Client: The target is an N-acetyltransferase from Eubacteriales: MAFSPLLFKVRQEREEDHPAVYQVIKRAFEEAEHADGNEQELVEALRSSNAFLPQLSLVAECAGEIIGYILFTKVKINTAVELALAPLAVLPMYQRKGVGKALMEKGHCIARKLGFHCCIVLGSEKYYPKAGYLPAGKFGISAPFEVPDQNFMVLKLCEDAVLPSGTVLYAEEFGL

The starting binder is: MSLAERFDEVFARLAEKFGIRELPDSLLATLRERAVRGSRRGVGFLARVIMEIYVEGYTPEALSRFRQELYELFIDQQ

Structure prediction before any mutation:
């Protein structure tokens, strides 16, 4: 593998990106011959959801090709509206090159500017803490089902944010 | 016997087949409820959570097969 920085940019998804985004998600999550399309189908459903925010549907683009995707959608925590990160997908050949980090950083920046206080993620305890995510239970925030504390995480978008507490209610399109 | 009554027995066999470690009772109950309700997206989402957290060294192929088994046993029969 050549030792040089990958040149890419992060921007808001456009409608014409939808087919490429579908393939990026599919390849990032399921390479098996019989993949069921769950994650990419979820994104399609979420684009029509009341929880969808176009400004938080972001792609990473390298030389005109879509190589990564991130989506943040609205969730409820008690009476507050906040965000959940799902999915984060980077093409296998572009993984571990800063694409996922850049997608998250841009999304967190936009979320902060939009007035949100936190982002929730259910995912790898080895990956998301590197971006500053902490166990959500520390803040009284619970998943809608039991998982280990280290896998259900929250990021404060502002250092002095006071986070809501309660069980996270995901968009209905998740089927949770 | 209904699907809900059979779920735990059938799932125990799937868990052994896929190397799934013991699940918290509440997570298993949530998966059962989504399966009985016929929630394909809920079952698919929880299947990924289970494979990522409770299976050491899972692969995308294993996840796809696990999802397919769950769908065939609990979703597609409704």
């Amino acid at each position: 593998m050549a030792f040089s920085p990958l040149l890419f940019k992060v921007r808001q998804e456009r409608e014409e990106d939808h087919p490429a985004v579908y393939q990026v998600i599919k390849r990032a999550f399921e390479e098996a011959e019989h993949a069921d399309g769950n994650e990419q189908e979820l994104v399609e459903a979420l684009r029509s959801s009341n929880a969808f925010l176009p400004q938080l549907s972001l792609v990473a683009e390298c030389a005109g090709e879509i190589i990564g995707y991130i989506l943040f959608t609205k969730v409820k925590i008690n009476t507050a509206v906040e965000l959940a990160l799902a999915p984060l997908a980077v093409l296998p050949m572009y993984q571990r090159k800063g694409v996922g980090k850049a997608l998250m950083e841009k999304g967190h920046c936009i979320a902060r500017k939009l007035g949100f206080h936190c982002c929730i993620v259910l995912g790898s305890e080895k990956y998301y803490p590197k971006a500053g995510y902490l166990p959500a239970g520390k803040f009284g925030i619970s998943a809608p089902f039991e998982v280990p504390d280290q896998n259900f995480m929250v990021l404060k978008l502002c250092e002095d944010a006071v986070l809501p507490s309660g069980t996270v209610l995901y968009a209905e399109e998740f089927g949770l | 016997m209904s699907l809900a009554e059979r779920f735990d027995e059938v799932f125990a066999r799937l868990a052994e087949k896929f190397g799934i470690r013991e699940l918290p009772d509440s997570l298993l109950a949530t998966l059962r409820e989504r399966a009985v309700r016929g929630s394909r997206r809920g079952v698919g989402f929880l299947a990924r959570v289970i494979m990522e957290i409770y299976v050491e060294g899972y692969t995308p192929e294993a996840l796809s097969r696990f999802r397919q088994e769950l769908y065939e046993l609990f979703i597609d029969q409704q």

Consultant: All structures and binding changes here are computed predictions, not measurements.

Client: Does R37Y+I53V+R67D strengthen the binder's hold on the target?

Consultant: No, predicted binding gets much weaker, and the binder shifts position. Its Arg37 hydrogen bond to the backbone of target Gly175 disappears, and the shorter Val53 no longer reaches target Val147. Asp67 forfeits arginine's salt bridge to target Glu39, and may repel that acidic region. The starting design remains our template.

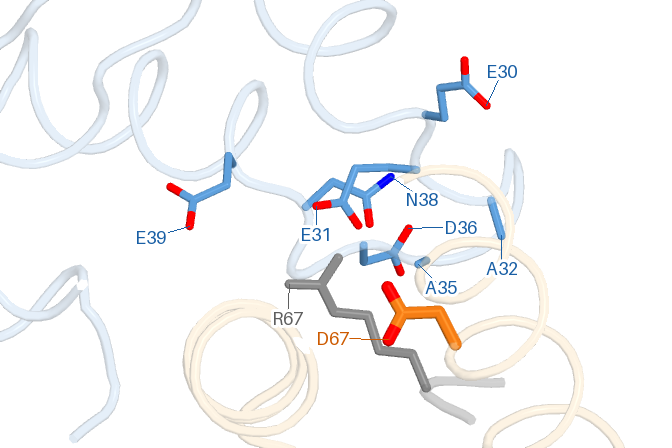
R67D near target Asp36, Asn38 and Glu39, with the old side chain gray, the new one orange and target residues blue. Here and below, any dashes link polar atoms that lie close in one sampled model; only those that persist from model to model count as bonds in the text.

Client: Is T30A+L46E+Y71N an upgrade or a downgrade?

Consultant: A steep predicted downgrade, with no reliable placement of the binder. In the template, Thr30 and Leu46 rest against target Phe145, while Tyr71 only grazes the target. Shrinking the threonine and putting a charge beside that aromatic ring could both be costly.

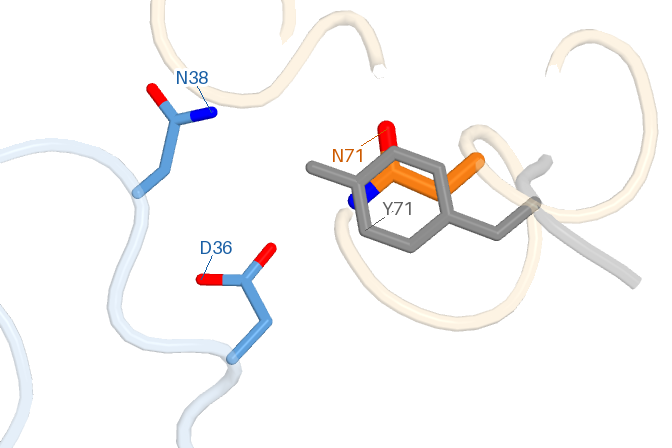
Y71N, laid over the template's pose, near target Asp36 and Asn38.

Client: Tell me whether L27Y+R37P+R67N raises, lowers or preserves binding.

Consultant: It lowers predicted binding sharply, and the docking becomes uncertain. Binder Leu27 lies against target Phe145, where tyrosine may be too bulky. Proline could distort the binder's second helix, and neutral Asn67 cannot form a salt bridge to target Glu39.

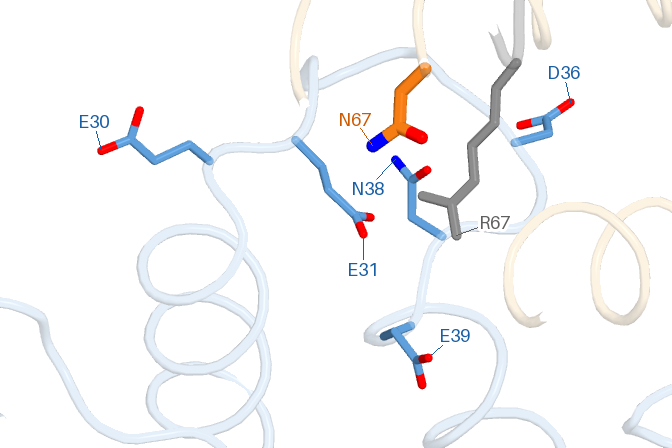
R67N near target Asp36, Asn38 and Glu39.

Client: R40K+F45M+P60A: good idea or bad idea?

Consultant: Good idea, predicted affinity rises, and this becomes the template. In the binder's third helix, Phe45 touched target Leu122, Phe145, Phe174 and Leu176; Met45 instead meets Leu42 and Phe174. Lys40 has no lasting contact, Ala60 gives up proline's contact with target Glu30, and hydrogen bonds from binder Arg37 and Ser39 vanish. Flexible methionine may fit more comfortably, but the contacts don't really explain the gain.

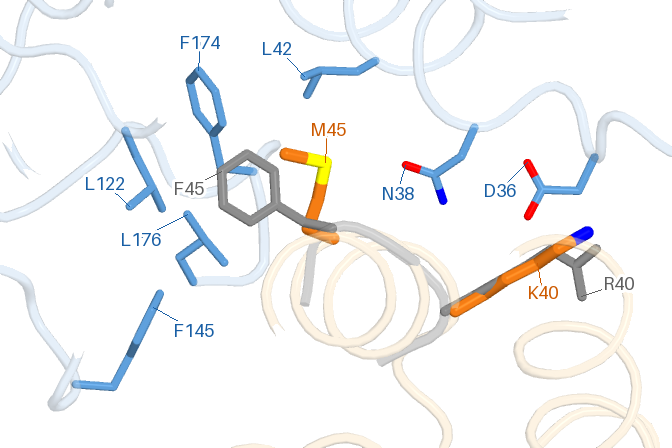
F45M and R40K, with target Asp36, Leu42, Phe145 and Phe174.

Client: Would V49S+E61L+R67K bind any differently from the new template?

Consultant: Yes, far more weakly in the prediction, which finds no dependable arrangement. Binder Val49 sits against target Leu122 and Phe145, a greasy spot that probably suits serine poorly. Lys67 keeps the positive charge with less reach, and binder Glu61 had no stable contact to lose.

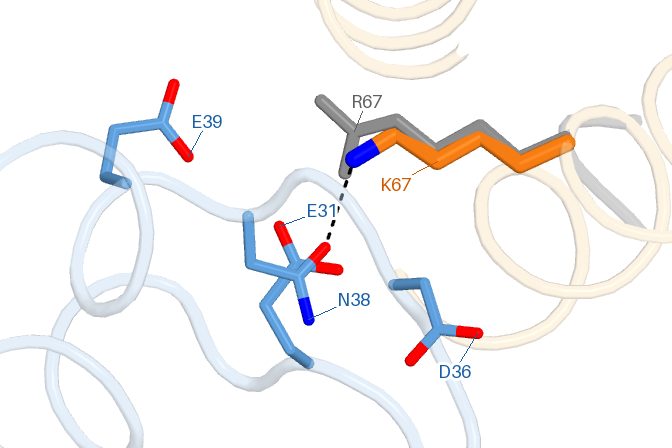
R67K near target Asp36, Asn38 and Glu39.

Client: Does R48Q+E61Q+R67Q tighten the grip?

Consultant: No, modelled binding falls a long way. Both binder arginines formed salt bridges with target Glu39. Gln48 now hydrogen-bonds to Glu39 and Gln67 to target Asn38, while Gln61 stays out of contact. Removing both positive charges beside an acidic surface may be the cost.

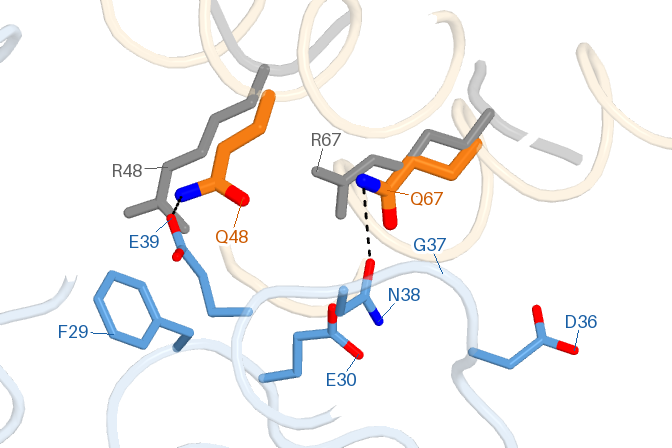
R67Q and R48Q, with target Phe29, Asn38 and Glu39.

Client: Upgrade or downgrade for S26D+L27M+R48F?

Consultant: A large downgrade, as computed. Binder Asp26 keeps the hydrogen bond to the backbone of target Glu146, though it brings two acids close together, and Met27 still meets target Phe145. Phe48 retains the contact with target Phe29 but abandons Glu39, perhaps leaving that charge poorly partnered.

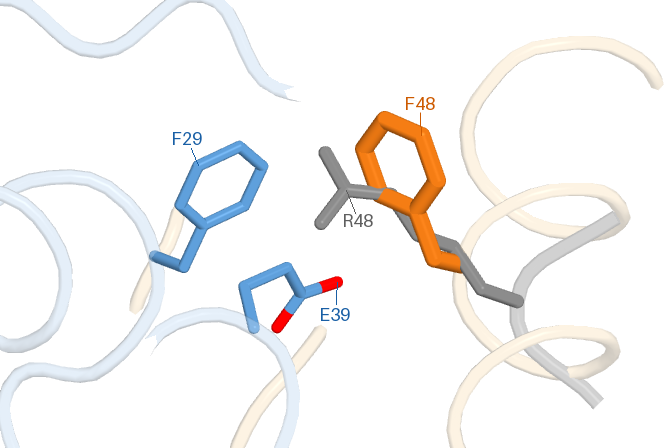
R48F beside target Phe29 and Glu39.

Client: Does R48N+M51F+E52L raise, lower or preserve binding?

Consultant: It raises predicted binding, so it is the next template. Binder Asn48 trades arginine's salt bridge for hydrogen bonds to target Asn38 and Glu39. Leu52 settles against target Gly123, which glutamate did not hold; glycine has no side chain, so a nonpolar group can approach closely. Phe51 makes no persistent contact. Binder Arg67 also loses its bridge to Glu39, so those bridges appear dispensable here, though no single swap can take the credit.

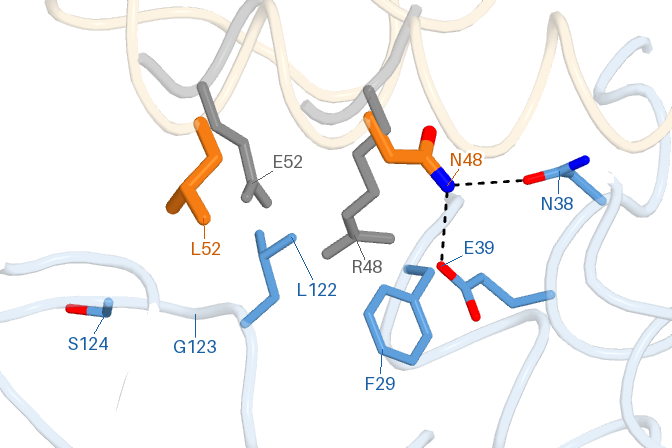
R48N and E52L, with target Asn38, Glu39 and Gly123.

Client: Is S39N+G44A+Y54F a good idea or a bad one?

Consultant: A bad one; predicted binding drops heavily. Binder Asn39 only brushes target Gly175, as serine did, Ala44 leans on target Asn38, and Phe54 keeps tyrosine's contact with target Pro148. Binder Met45 slips off target Asn38 and Leu176, but these modest changes hardly account for the size of the fall.

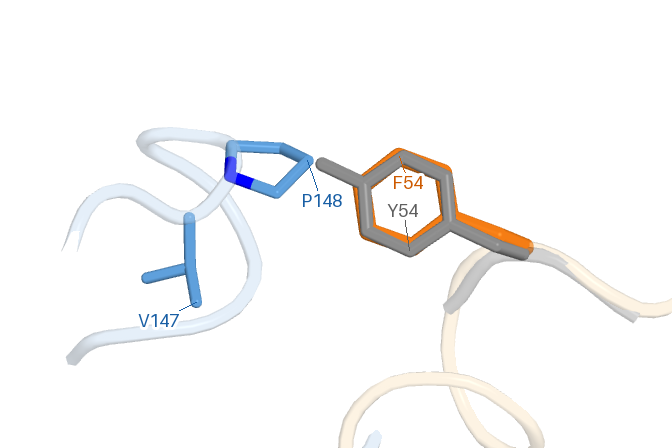
Y54F beside target Val147 and Pro148.

Client: Would M45F+V49I+L52E change how well it binds?

Consultant: Yes, it is expected to bind much more weakly. The restored binder Phe45 reaches target Leu122 and Phe174 but leaves Asn38 and Leu42, and Ile49 loses target Phe145. Glu52 gains a hydrogen bond to the backbone of target Ser124, while binder Asn48 and Arg67 let go of Asn38. Extra bulk at 45 and 49 may be prying that side away.

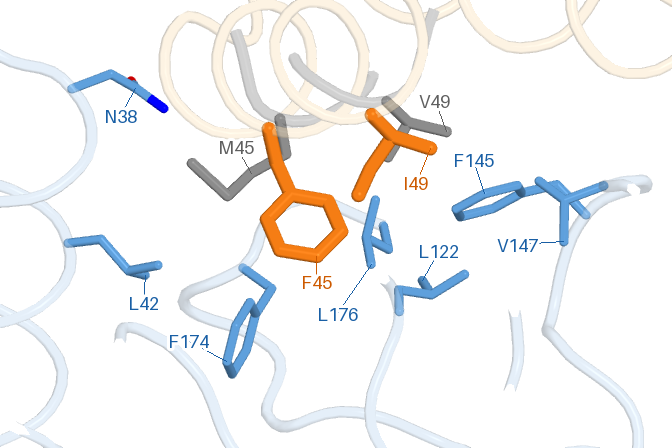
M45F and V49I among target Leu42, Leu122, Phe145 and Phe174.

Client: Does R41L+G44V+L52F strengthen the hold?

Consultant: No, the prediction is far weaker and leaves the binder's position in doubt. Binder Arg41 lies along target Leu42 and Phe174 and hydrogen-bonds to the backbone of Glu173, a bond leucine's side chain cannot make. Val44 and Phe52 may also crowd target Asn38 and Gly123.

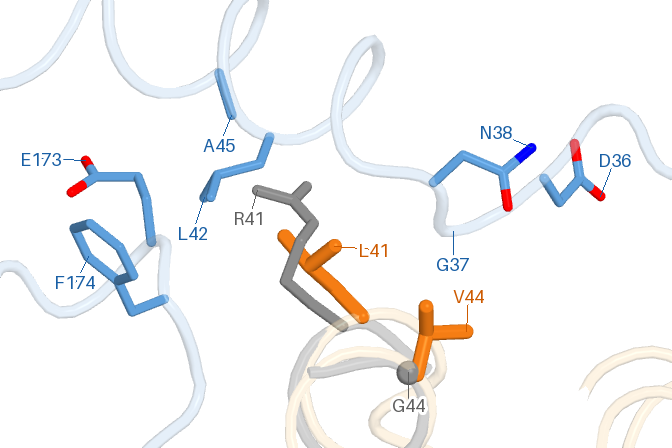
R41L and G44V, with target Asn38, Leu42, Glu173 and Phe174.

Client: Is L27Q+G44L+A60L an upgrade or a downgrade?

Consultant: A major predicted downgrade, without a trustworthy complex. Gln27 makes a binder neighbor of target Phe145 polar. The two leucines add bulk where small binder residues sat close to target Asn38 and Glu30, possibly more than will fit.

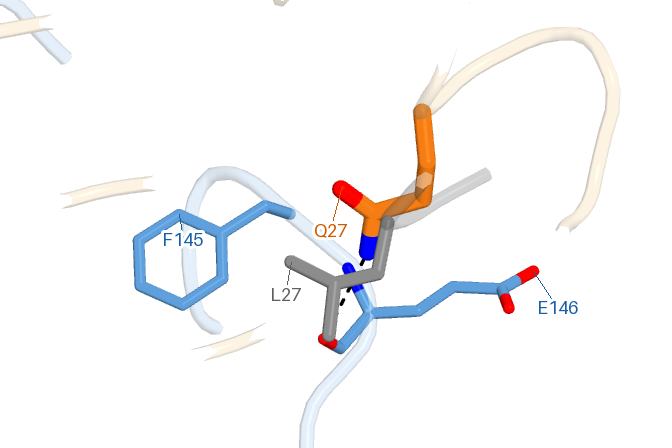
L27Q near target Phe145 and Glu146.

Client: Will S26N+L52I+Q68V raise, lower or preserve binding?

Consultant: Lower it greatly, by prediction. Binder Asn26 still hydrogen-bonds to target Glu146, and position 68 remains peripheral. Ile52 loses leucine's contact with target Gly123, perhaps because it branches nearer the backbone. Binder Met45 also leaves target Leu176, and Asn48 loses its bond to target Asn38.

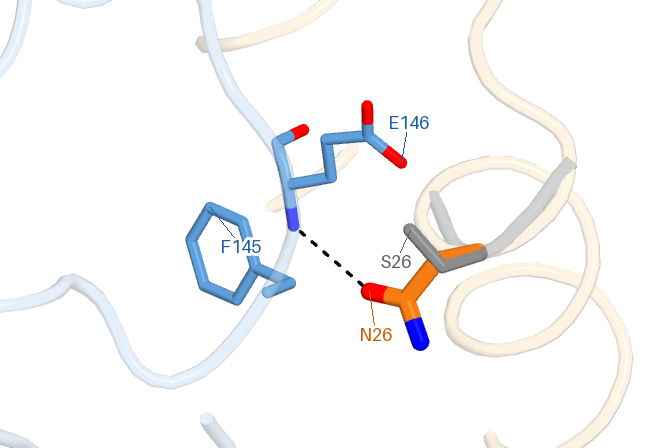
S26N near target Phe145 and Glu146.

Client: R41Y+L46M+Y54N: good idea or bad?

Consultant: Bad; computed binding plunges, and no convincing docking emerges. The swaps replace the binder's Arg41 at target Glu173, its Leu46 against Phe145 and Leu176, and its Tyr54 against Pro148. Aromatic rings stack well on proline, which asparagine cannot mimic, but any of these swaps could be responsible.

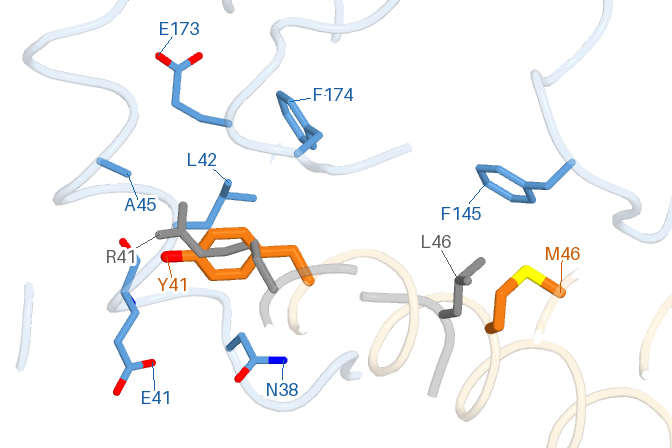
R41Y and L46M, with target Leu42, Phe145, Glu173 and Phe174.

Client: Would S39N+G44A+L73E bind any differently from the template?

Consultant: Yes, more strongly in the prediction, and we carry it forward. Binder Ala44 now nestles against target Gly37, and alanine generally steadies a helix better than glycine. Asn39 still only skims target Gly175, and position 73 stays clear of the target. The same template did badly with S39N+G44A+Y54F, so keeping Tyr54, adding Glu73 or both make the difference.

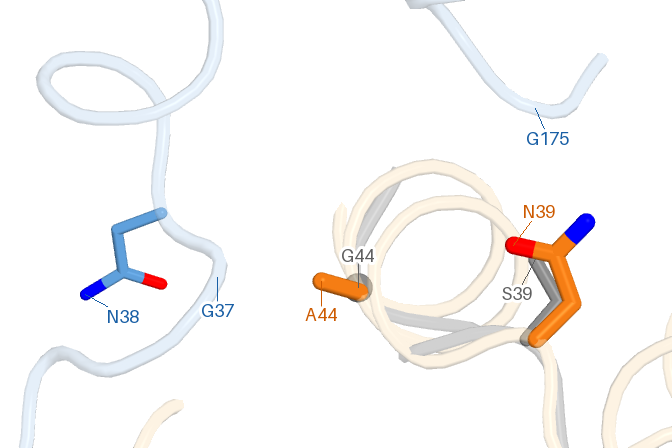
G44A and S39N, with target Gly37, Asn38 and Gly175.

Client: Does L27I+Y54Q+Y71G improve the hold?

Consultant: No, predicted binding is far poorer, with the placement unresolved. The binder loses the rings that rest on target Pro148 and Asp36, and Ile27 changes the shape offered to target Phe145. Glycine may also loosen the binder's fourth helix.

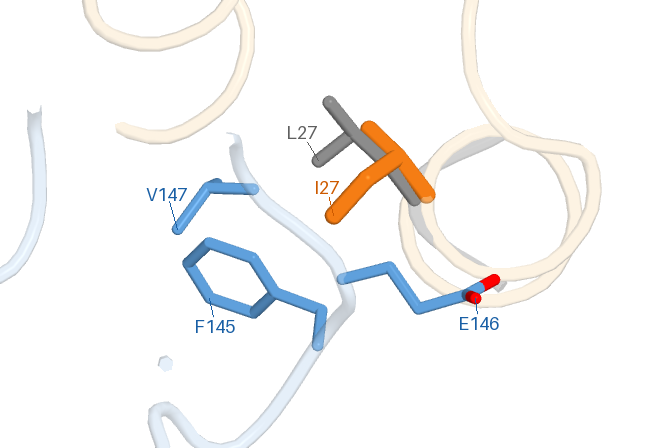
L27I, laid over the template's pose, near target Phe145, Glu146 and Val147.

Client: E9R+I53F+S64D: upgrade or downgrade?

Consultant: A severe modelled downgrade, with no settled binding position. Binder Ile53 fits among target Val147, Pro148 and Asn151, where phenylalanine may be too large. Binder Glu9 had no regular contact and Ser64 only glanced off target His34, though the charge changes could matter too.

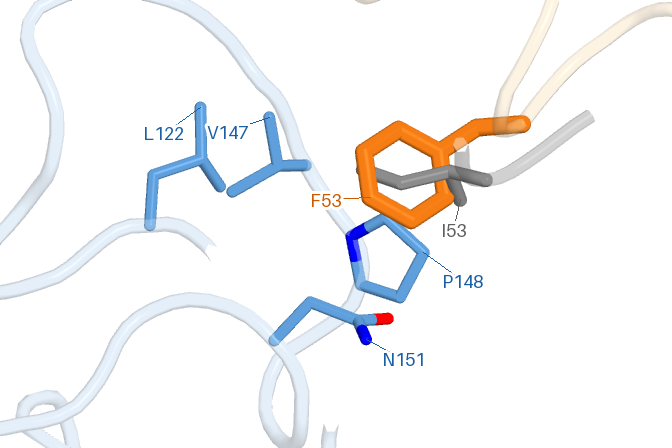
I53F among target Val147, Pro148 and Asn151.

Client: Does L27F+I53Q+Y54R raise, lower or preserve binding?

Consultant: It lowers predicted binding drastically, and the complex is again uncertain. Binder Gln53 and Arg54 put polar groups where isoleucine and tyrosine covered target Pro148, probably spoiling a hydrophobic fit. Phe27 may also crowd target Phe145.

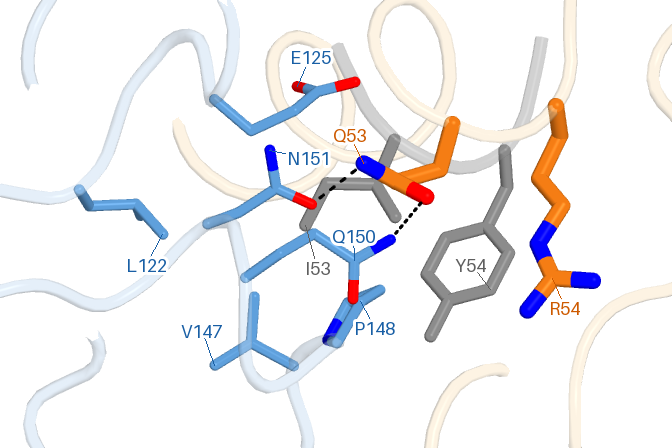
I53Q and Y54R near target Val147, Pro148 and Asn151.

Client: Which design comes out best overall?

Consultant: The one combining R40K+F45M+P60A, R48N+M51F+E52L and S39N+G44A+L73E. It is predicted to bind far better than the start, with a confidently modelled interface.

Its sequence is: MSLAERFDEVFARLAEKFGIRELPDSLLATLRERAVRGNKRGVAMLANVIFLIYVEGYTAEALSRFRQELYEEFIDQQ

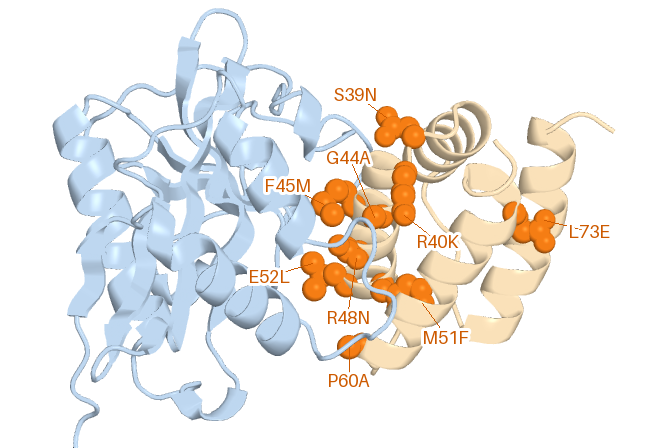
The final complex, with the target pale blue, the binder pale orange and side chains that differ from the start as orange spheres.

Client: So what does this target want from a binder?

Consultant: The predictions favor closely fitted nonpolar side chains over its hydrophobic surface. Binder Leu27, Thr30 and Leu46 surround target Phe145, Val49 meets Leu122, and Ile53 and Tyr54 cover the region around Pro148. Flexible Met45 lies by target Asn38 and Leu176, while Ala44 and Leu52 rest on target Gly37 and Gly123.

Around that center, they favor side chains that can hydrogen-bond to the target's backbone: binder Ser26 to Glu146, Arg34 to Gly175 and Leu176, and Arg41 to Glu173. On the acidic side, binder Lys40 forms a salt bridge with target Asp36, Tyr71 rests on the same residue, and Arg67 lies against Asn38. Asparagine at 48 belongs to an improved mutant, although its hydrogen bonds do not persist in the final model.

The predictions argue against polar replacements at binder positions 46, 49, 53 and 54, anything bulky at 44, and replacing Leu27, Arg41 or Arg67. Even conservative swaps at 27, 49, 52 and 54 appear in much weaker predicted binders. Since every mutant combines swaps, these preferences are inferences from the combinations.